The target was a LuxR C-terminal-related transcriptional regulator from Vibrio nigripulchritudo.

Target sequence: MLLKFKTSRLEMQNHQLSPFKGVFPELTEKQFSVLHRYAIGGTVLSIASELACSQDNVRAHLNASKNKLEVANNHELRTVYLTRVMCLVASHLCI

Starting nanobody (VHH), numbered sequentially along the chain: EVQLVESGGGVVQPGGSLRLSCVASRIDVSRAVMAWYRQTPGNQRDWLATIYSLGLKWYADSVKGRFTVSRDNAKNTVYLQMNSLRPEDTALYYCRDNVRDYWGQGTLVTVSS

A model of the two together, with the target as the first chain:
Amino acid sequence: MLLKFKTSRLEMQNHQLSPFKGVFPELTEKQFSVLHRYAIGGTVLSIASELACSQDNVRAHLNASKNKLEVANNHELRTVYLTRVMCLVASHLCI
Amino acid sequence: EVQLVESGGGVVQPGGSLRLSCVASRIDVSRAVMAWYRQTPGNQRDWLATIYSLGLKWYADSVKGRFTVSRDNAKNTVYLQMNSLRPEDTALYYCRDNVRDYWGQGTLVTVSS
């Protein structure tokens, strides 16, 4: 049955990410979209292509996210992302 | 159904303090991402503070050092301690479950000299 799951995935990805956006209330929707893709392994180039914007725009969003999340570099940015997401996951794994 | 009920708002002079409470039903605040927001006239809800399930806390720059978010898991309640209040803190304050997107009805805080 899951194999028949319809893949409007490009259209549905942002809706499926809405709970994760609530974990980052500091960020705009665009900043969060960039951060999410970056944290799961995206590069500035790949994110720019996927979001149809310039690489400078992606870098600006990443820099804004670093400022809002009070981290010094992109490594710490991924760490904050993972830490907050793990808090969310922990709240849903206990049965 | 999930309900969030805020209380503790009122009128206070500048420099004063208030503690807001948000009592939750049918969700467990110890396992939620709970946040406080405020809304001034002009249709803007501003994020203020978040407390995460593992105890991490984050604050907007405008309230950092003056406001403290906390929770009491036994009472299923989230608090916002507001110190050094300013007239610009006058707003309707909301509690929210950020992930499930449930909002309370709000409690009014007025800071006036």

All structures and binding outcomes described here were predicted by computation, and none came from an assay.

The first design applied Tyr52Arg/Val99Tyr to the starting nanobody, which served as the initial baseline. Tyr52, in CDR2, lay against target Val23, Arg84 and Cys87 and hydrogen-bonded to Arg84 and the Val23 backbone, while Val99, in CDR3, contacted target Pro19 and Leu88. Predicted binding strength was lower than for the baseline. The variant could not be placed reliably on the target. Losing the tyrosine's ring and hydrogen bonds was a plausible cause, although the added bulk at position 99 may have contributed.

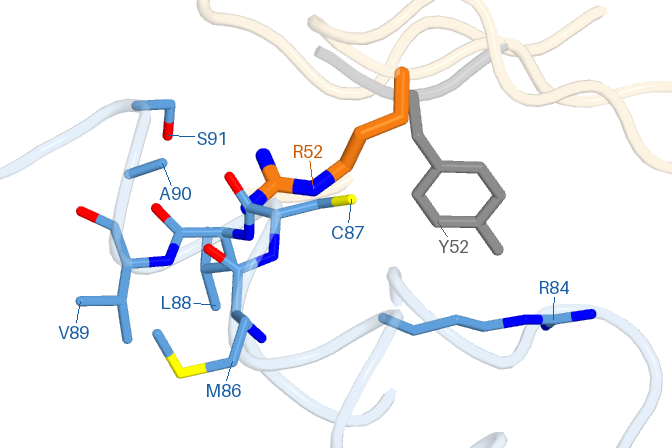
Tyr52Arg, overlaid on the baseline pose near target Arg84 and Cys87, with the old side chain in gray, the new one in orange and target residues in blue. These views use one predicted model apiece and draw its polar contacts as dashes; the discussion ignores those that don't recur across predictions.

Val33Asp/Ser53Asp introduced two carboxylates. Val33, in CDR1, only grazed target Gly22, and Ser53, in CDR2, hydrogen-bonded to the backbone of target Cys87. With these edits, the binder was expected to bind less avidly. No dependable binding geometry emerged. Either aspartate may have paid the cost of shedding water against a largely uncharged surface.

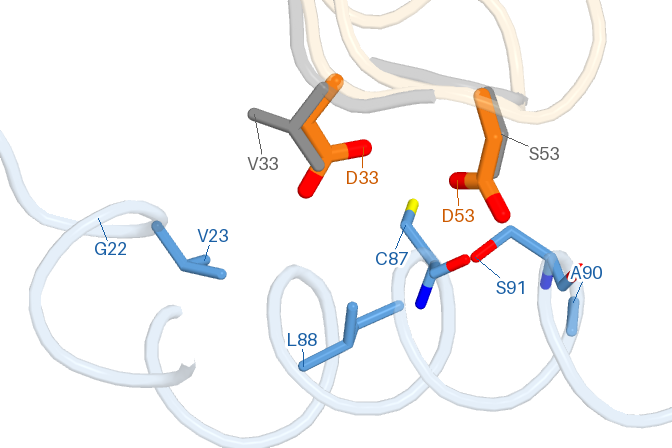
Val33Asp/Ser53Asp, overlaid on the baseline pose, with target Gly22, Val23, Cys87 and Ser91.

Trp58Asp/Val99Trp removed one indole ring and added another. Trp58, in CDR2, rested against target Leu69, Glu70 and Arg84, and Val99 against target Pro19 and Leu88. The variant performed worse than the baseline in the prediction. Its position on the target was uncertain. Asp58 would have brought negative charge near target Glu26 and Glu70, and Trp99 may have been too large, but the two effects could not be separated.

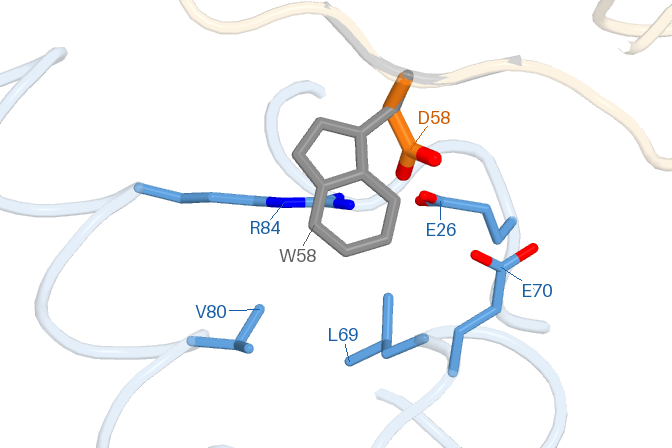
Trp58Asp, overlaid on the baseline pose, with target Glu26, Leu69, Glu70 and Arg84.

Tyr52Ser/Val99Leu shortened the tyrosine that spanned target Val23, Arg84 and Cys87 and lengthened the valine beside target Pro19 and Leu88. So edited, the binder was predicted to bind less strongly. The model settled on no trustworthy complex. Serine retained a hydroxyl but probably lacked the reach to replace tyrosine, and the effect of the milder leucine edit remained unknown.

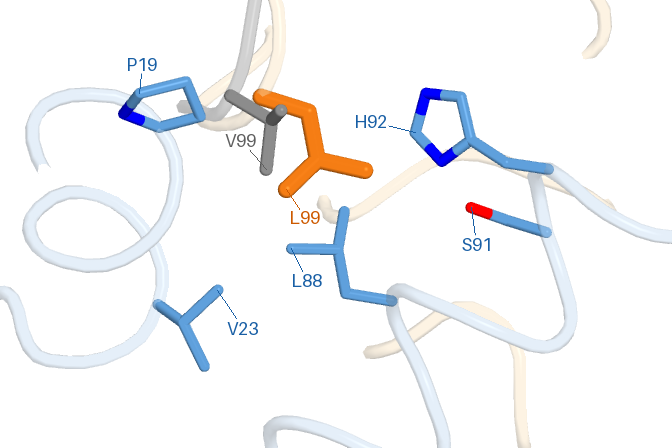
Val99Leu, overlaid on the baseline pose, with target Pro19, Val23, Leu88 and His92.

Ser53Met replaced the small CDR2 residue that hydrogen-bonded to the backbone of target Cys87. Computed binding strength fell below that of the baseline. No new contacts could be assigned with confidence. As this edit was made alone, it suggested that position 53, close against a target helix, suited a short polar side chain better than a long nonpolar one.

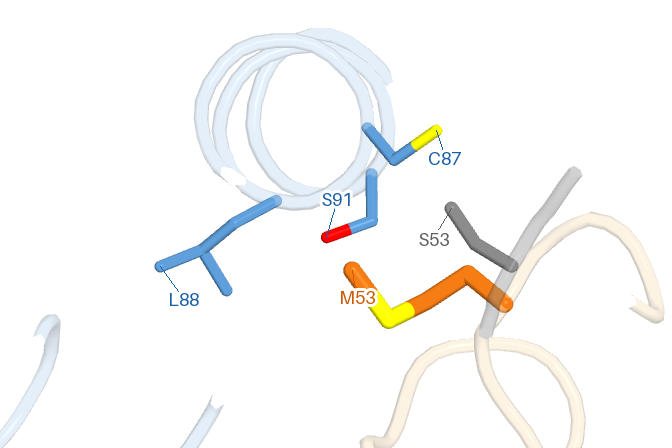
Ser53Met with target Cys87, Leu88 and Ser91.

Arg31Leu/Trp58Lys altered CDR1 and CDR2 together. Arg31 lay against target Ser91 and hydrogen-bonded with it, including through the backbone of each, while Trp58 covered target Leu69, Glu70 and Arg84. With this pair, the binder was expected to bind more avidly, and the design became the baseline. Leu31 contacted target Cys94, Lys58 sat near the like charge of target Arg84, and binder Ser53 lost its hydrogen bond to target Cys87. These contacts did not readily explain the gain, and neither edit could be credited alone.

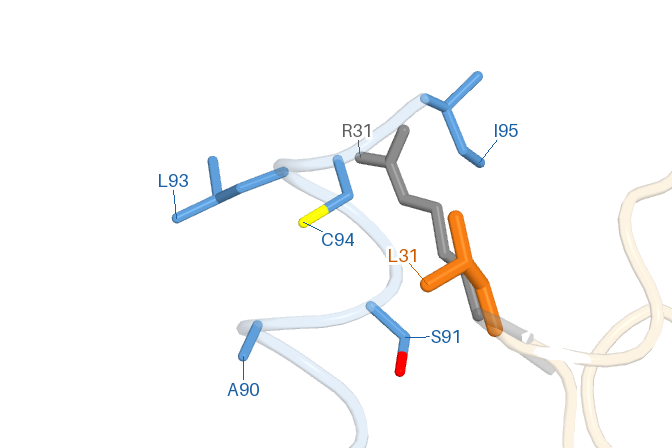
Arg31Leu with target Ser91, Leu93, Cys94 and Ile95.

Leu31Ile/Arg100Met changed two residues facing the target's C-terminus, where Leu31 touched Cys94 and Arg100, in CDR3, touched Ile95. Against the target, the variant was predicted to perform far worse than the baseline. Its binding mode was unresolved. Branching next to the backbone at position 31 may have disturbed CDR1, or the arginine's polar end may have mattered more than its contact implied.

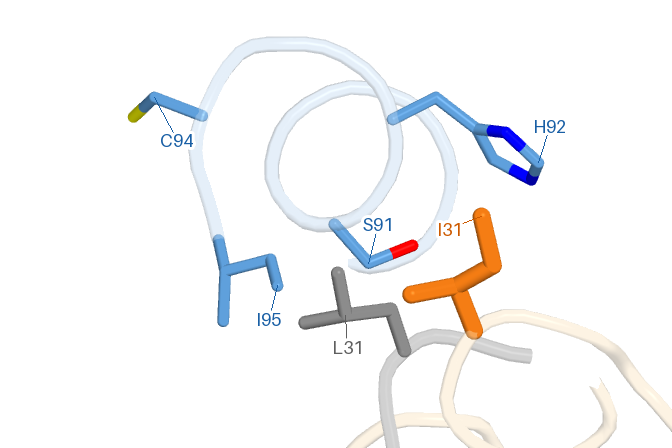
Leu31Ile with target Ser91, His92, Cys94 and Ile95.

Lys58Arg kept the positive charge at a CDR2 position whose only notable interaction was its proximity to target Arg84. The edited binder was predicted to bind more strongly and was carried forward as the baseline. Arg58 formed salt bridges with target Glu26 and Glu70 and hydrogen-bonded to the backbone of target Lys68, while remaining near Arg84. The guanidinium group, longer in reach and able to donate hydrogen bonds in several directions, probably linked acceptors that lysine could not, outweighing the nearby like charge.

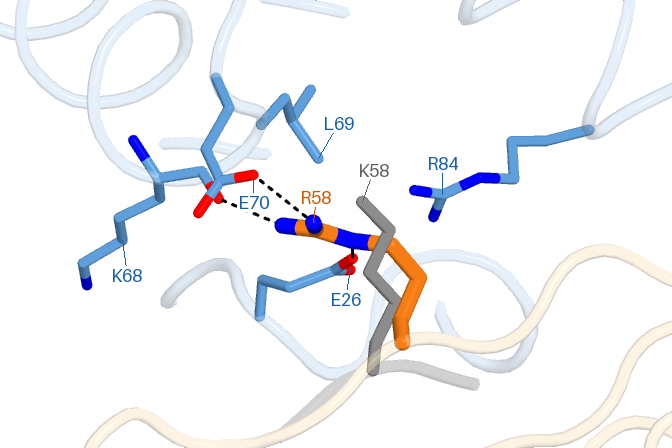
Lys58Arg with target Glu26, Lys68, Glu70 and Arg84.

Val99Gln placed an amide in CDR3 where the valine now contacted target Leu88, Ser91 and His92. Predicted binding strength was far lower than for the baseline. Gln99 retained only the Leu88 contact. In addition, binder Val33 no longer touched target Cys87, and binder Arg100 lost a hydrogen bond to the target Ser91 backbone. The spread of these losses suggested that a compact valine helped seat the neighboring loops, consistent with the earlier designs carrying larger residues here.

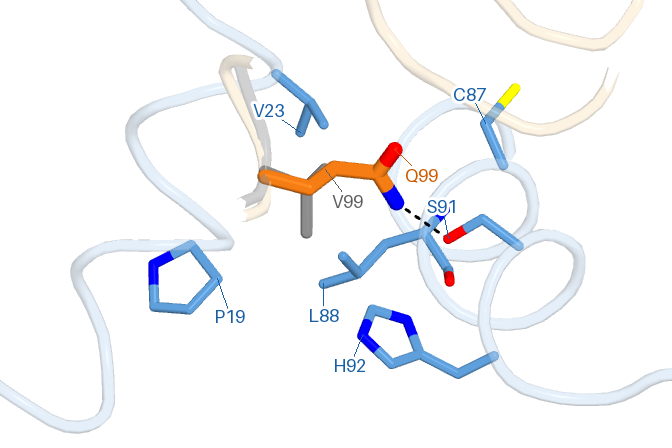
Val99Gln with target Leu88, Ser91 and His92.

Tyr52Ala reduced to a methyl group the CDR2 side chain that contacted target Val23, Arg84 and Cys87 and hydrogen-bonded to the first two. With this edit, the binder was expected to bind far less avidly. No reliable complex was obtained. This single edit isolated the importance of the tyrosine, which probably anchored the interface by joining two sequence-distant parts of the target through both nonpolar and polar contacts.

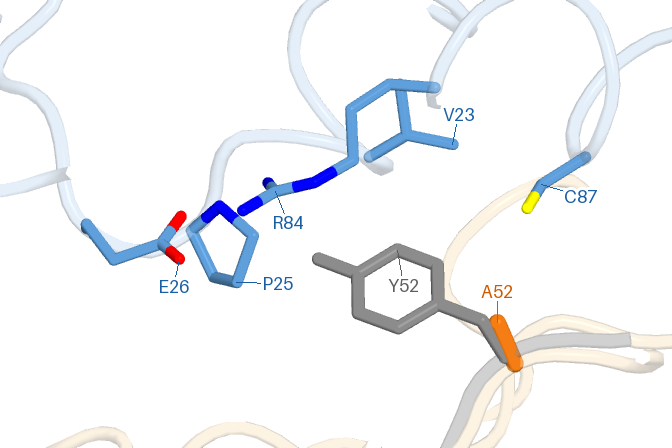
Tyr52Ala, overlaid on the baseline pose, with target Val23, Pro25, Arg84 and Cys87.

Tyr52Thr/Leu54Ala shortened two CDR2 residues, the tyrosine between target Val23 and Arg84 and the leucine against target Cys87. The variant performed far worse than the baseline in the calculation. Its orientation on the target remained undetermined. Threonine presumably could not span the space the ring had occupied, and any further cost of trimming Leu54 could not be distinguished.

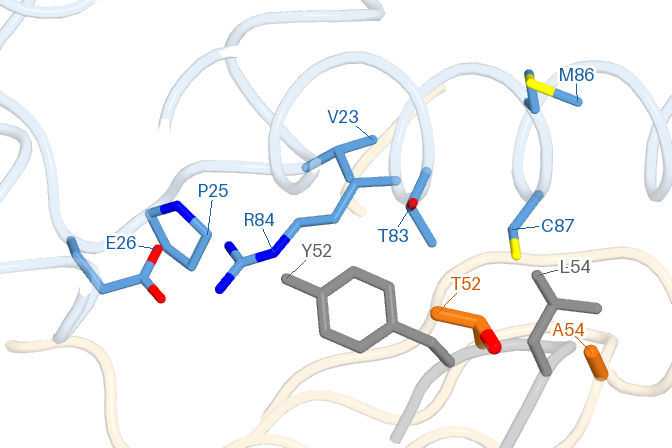
Tyr52Thr/Leu54Ala with target Val23, Arg84 and Cys87.

Arg58Trp/Arg100Ser removed two arginines. Arg58 engaged target Glu26, Glu70 and the Lys68 backbone, and Arg100 now hydrogen-bonded to the side chain and backbone of target Ser91. So edited, the binder was predicted to bind far less strongly. The variant found no well-defined position. Restoring the original tryptophan necessarily gave up the salt bridges, and serine may have been too short to preserve the CDR3 hydrogen bonds, so either edit could have been responsible.

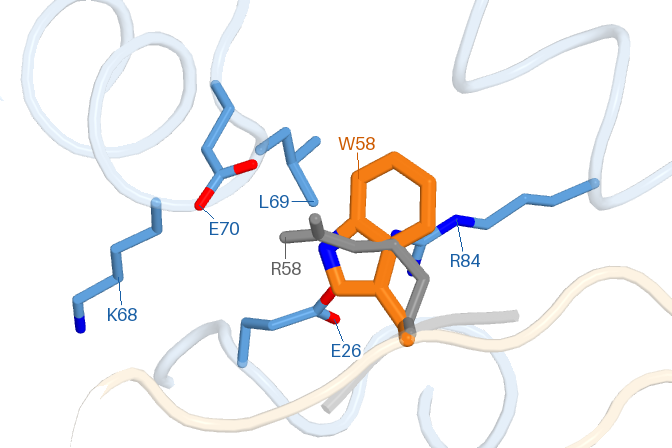
Arg58Trp with target Glu26, Lys68, Glu70 and Arg84.

Leu31Lys/Leu54Trp replaced the leucines that touched target Cys94 and Cys87, respectively. Predicted binding strength was higher than for the baseline, and both edits were retained in the new baseline. The Lys31 backbone hydrogen-bonded to target His92, Trp54 lay across target Arg84, Cys87 and Leu88, and binder Ser53 gained a hydrogen bond to target Ser91. Binder Val33 lost contact with target Val23 and Cys87, and binder Tyr52 with Cys87. The broad indole may have covered this helical face better than leucine, although its contribution was not separated from that of Lys31.

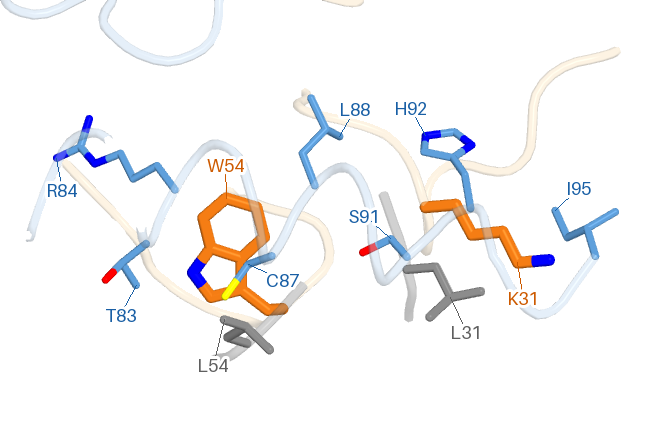
Leu31Lys/Leu54Trp with target Arg84, Cys87, Leu88 and His92.

Lys31Arg/Trp54Pro changed the same positions, where Lys31 made a backbone hydrogen bond to target His92 and Trp54 covered target Arg84, Cys87 and Leu88. With these edits, the binder was expected to bind less avidly. The Arg31 backbone bonded to target Ser91 instead, and Pro54 touched only Cys87. Binder Val99 gained contact with target Leu88, while framework Asp61 approached the like charge of target Glu70. Reduced coverage of the helix was a likely cause, though the shift at position 31 may also have counted.

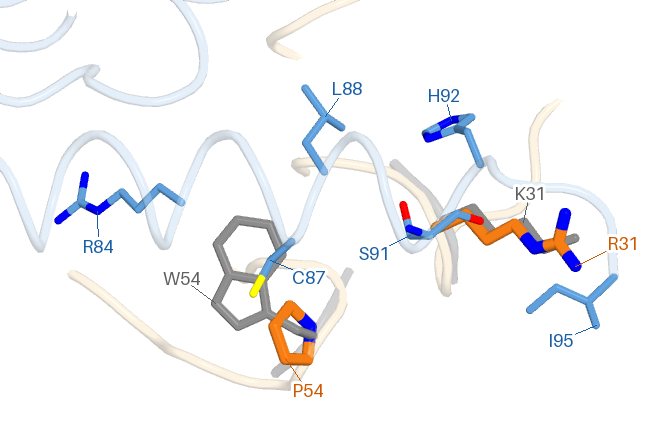
Lys31Arg/Trp54Pro with target Arg84, Cys87, Leu88, Ser91 and His92.

Arg58Tyr substituted a neutral aromatic residue for the arginine that bridged target Glu26 and Glu70 and bonded to the Lys68 backbone. The variant was computed to perform far worse than the baseline. Tyr58 only rested against target Arg84. Relief of the like-charge pairing apparently did not offset the lost salt bridges and hydrogen bond, supporting the inference that this site favored a guanidinium group over a ring.

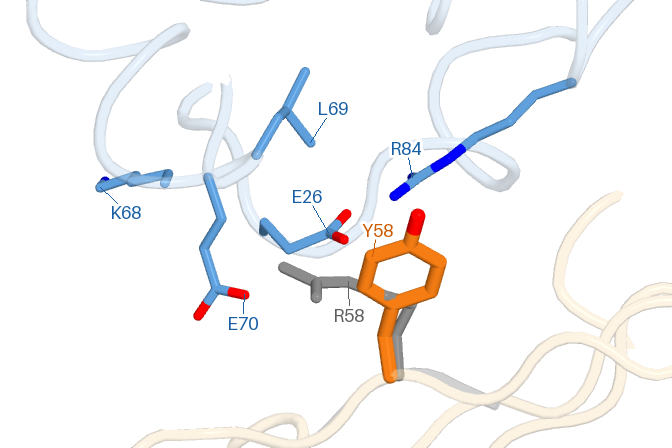
Arg58Tyr with target Glu26, Lys68, Glu70 and Arg84.

Ser53Tyr enlarged the CDR2 residue that now hydrogen-bonded to target Ser91. The edited binder was predicted to bind far less strongly. Tyr53 contacted Ser91 and hydrogen-bonded to it and to the backbones of target Cys87 and Leu88, and binder Val99 gained contact with Leu88. However, binder Lys31 lost its bond to target His92, Tyr52 its close fit against target Arg84, and Trp54 its contact with target Leu88. The ring probably displaced its neighbors, so that richer local bonding came at the expense of the wider interface.

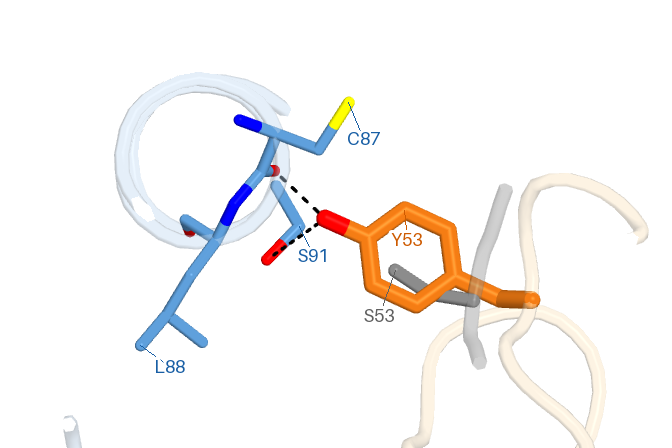
Ser53Tyr with target Cys87, Leu88 and Ser91.

Thr50Ser/Tyr52Ile changed two CDR2 residues. Thr50 made only marginal contact with target Pro25, whereas Tyr52 lay against and hydrogen-bonded to target Val23 and Arg84. Modelled binding strength was far below that of the baseline. No convincing arrangement of the two proteins emerged. Isoleucine offered nonpolar bulk without a ring or hydroxyl, which probably did not suffice, and the effect of Ser50 could not be judged separately.

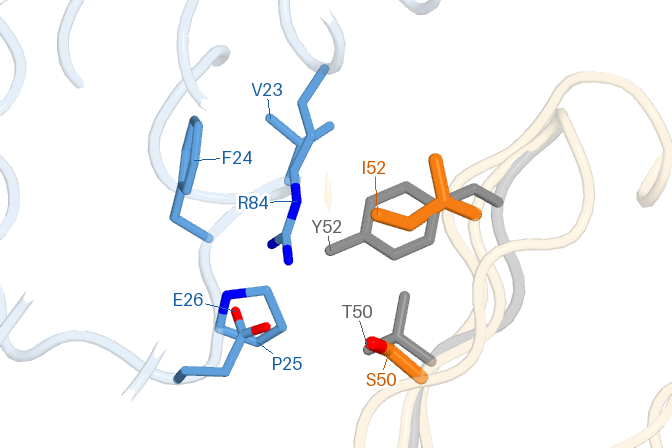
Thr50Ser/Tyr52Ile with target Val23, Pro25 and Arg84.

Thr50Leu/Tyr52His enlarged the residue at the edge of target Pro25 and put a smaller ring between target Val23 and Arg84. With this pair, the binder was expected to bind far less avidly. Leu50 made fuller contact with Pro25, but His52 touched only Val23 and formed neither of the tyrosine's hydrogen bonds. Binder Val33 and Val99 gained contacts with target Val23 and Leu88, respectively, while Lys31 lost its bond to target His92 and Trp54 lost target Arg84 and Leu88. Histidine was probably too short to bridge the site, although Leu50 may also have shifted the binder.

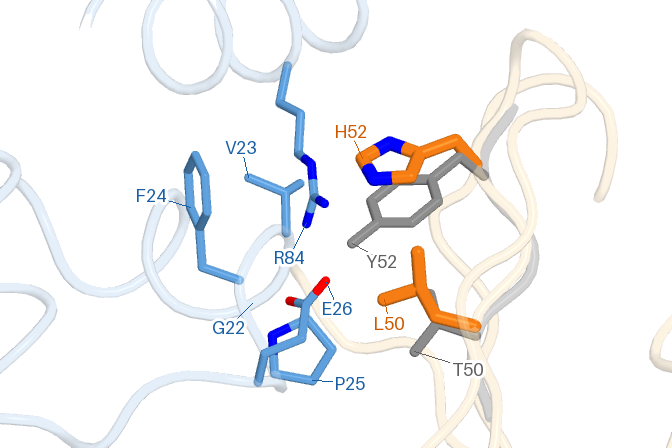
Thr50Leu/Tyr52His with target Val23, Pro25 and Arg84.

Val33Glu/Tyr52Val replaced the CDR1 valine that skimmed target Gly22 and Leu88, together with the tyrosine bonded to target Val23 and Arg84. Against the target, the variant was predicted to perform far worse than the baseline. It could not be positioned with any certainty. Removal of the tyrosine was a sufficient likely explanation, and a carboxylate beside nonpolar target residues may have added to the penalty.

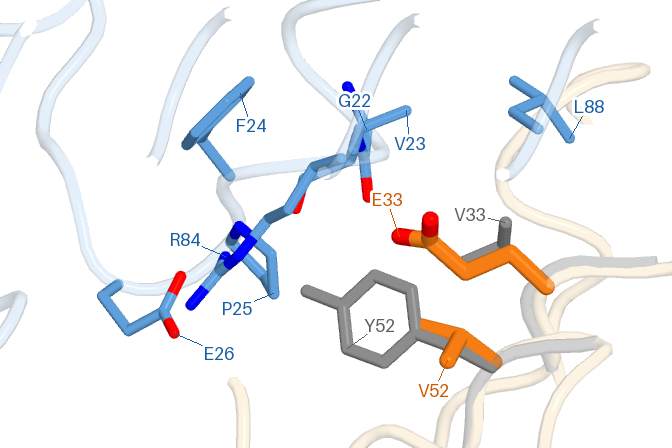
Val33Glu/Tyr52Val, overlaid on the baseline pose, with target Gly22, Val23, Arg84 and Leu88.

The best design overall was the baseline established by Leu31Lys/Leu54Trp, which differed from the starting nanobody by Arg31Lys/Leu54Trp/Trp58Arg. It was predicted to bind far better than the starting sequence, and its interface was modelled with confidence.

Final sequence: EVQLVESGGGVVQPGGSLRLSCVASRIDVSKAVMAWYRQTPGNQRDWLATIYSWGLKRYADSVKGRFTVSRDNAKNTVYLQMNSLRPEDTALYYCRDNVRDYWGQGTLVTVSS

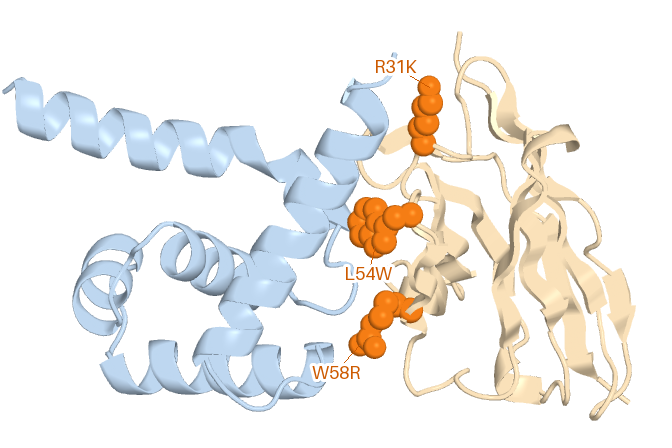
The whole final complex, with the target in pale blue, the binder in pale orange and the side chains that differ from the start as orange spheres.

Taken together, the predictions favored an interface carried mainly by CDR2. They favored tyrosine at binder position 52, joining target Val23 and Arg84, and arginine at 58, linking the target's loop residues Glu26 and Glu70 with the Lys68 backbone. Position 53 suited a small serine bonded to target Ser91. Tryptophan at 54, across the helical face of target Arg84, Cys87 and Leu88, and lysine at 31, with its backbone bonded to target His92, were favored as a pair. Binder Trp47 against target Pro25 and Glu26, Lys64 paired with target Glu70, and Asn98 bonded to the target Gly22 backbone completed the interface but were never varied.

The predictions argued against replacing binder Tyr52, enlarging Ser53, putting an aromatic ring in place of Arg58, or exchanging the compact Val99 for a longer polar residue. Acidic residues at 33, 53 or 58 and loss of Arg100 also accompanied weaker predicted binding, though only in combination with other edits. New contacts at one position were not favored when they came at the cost of those made by its neighbors.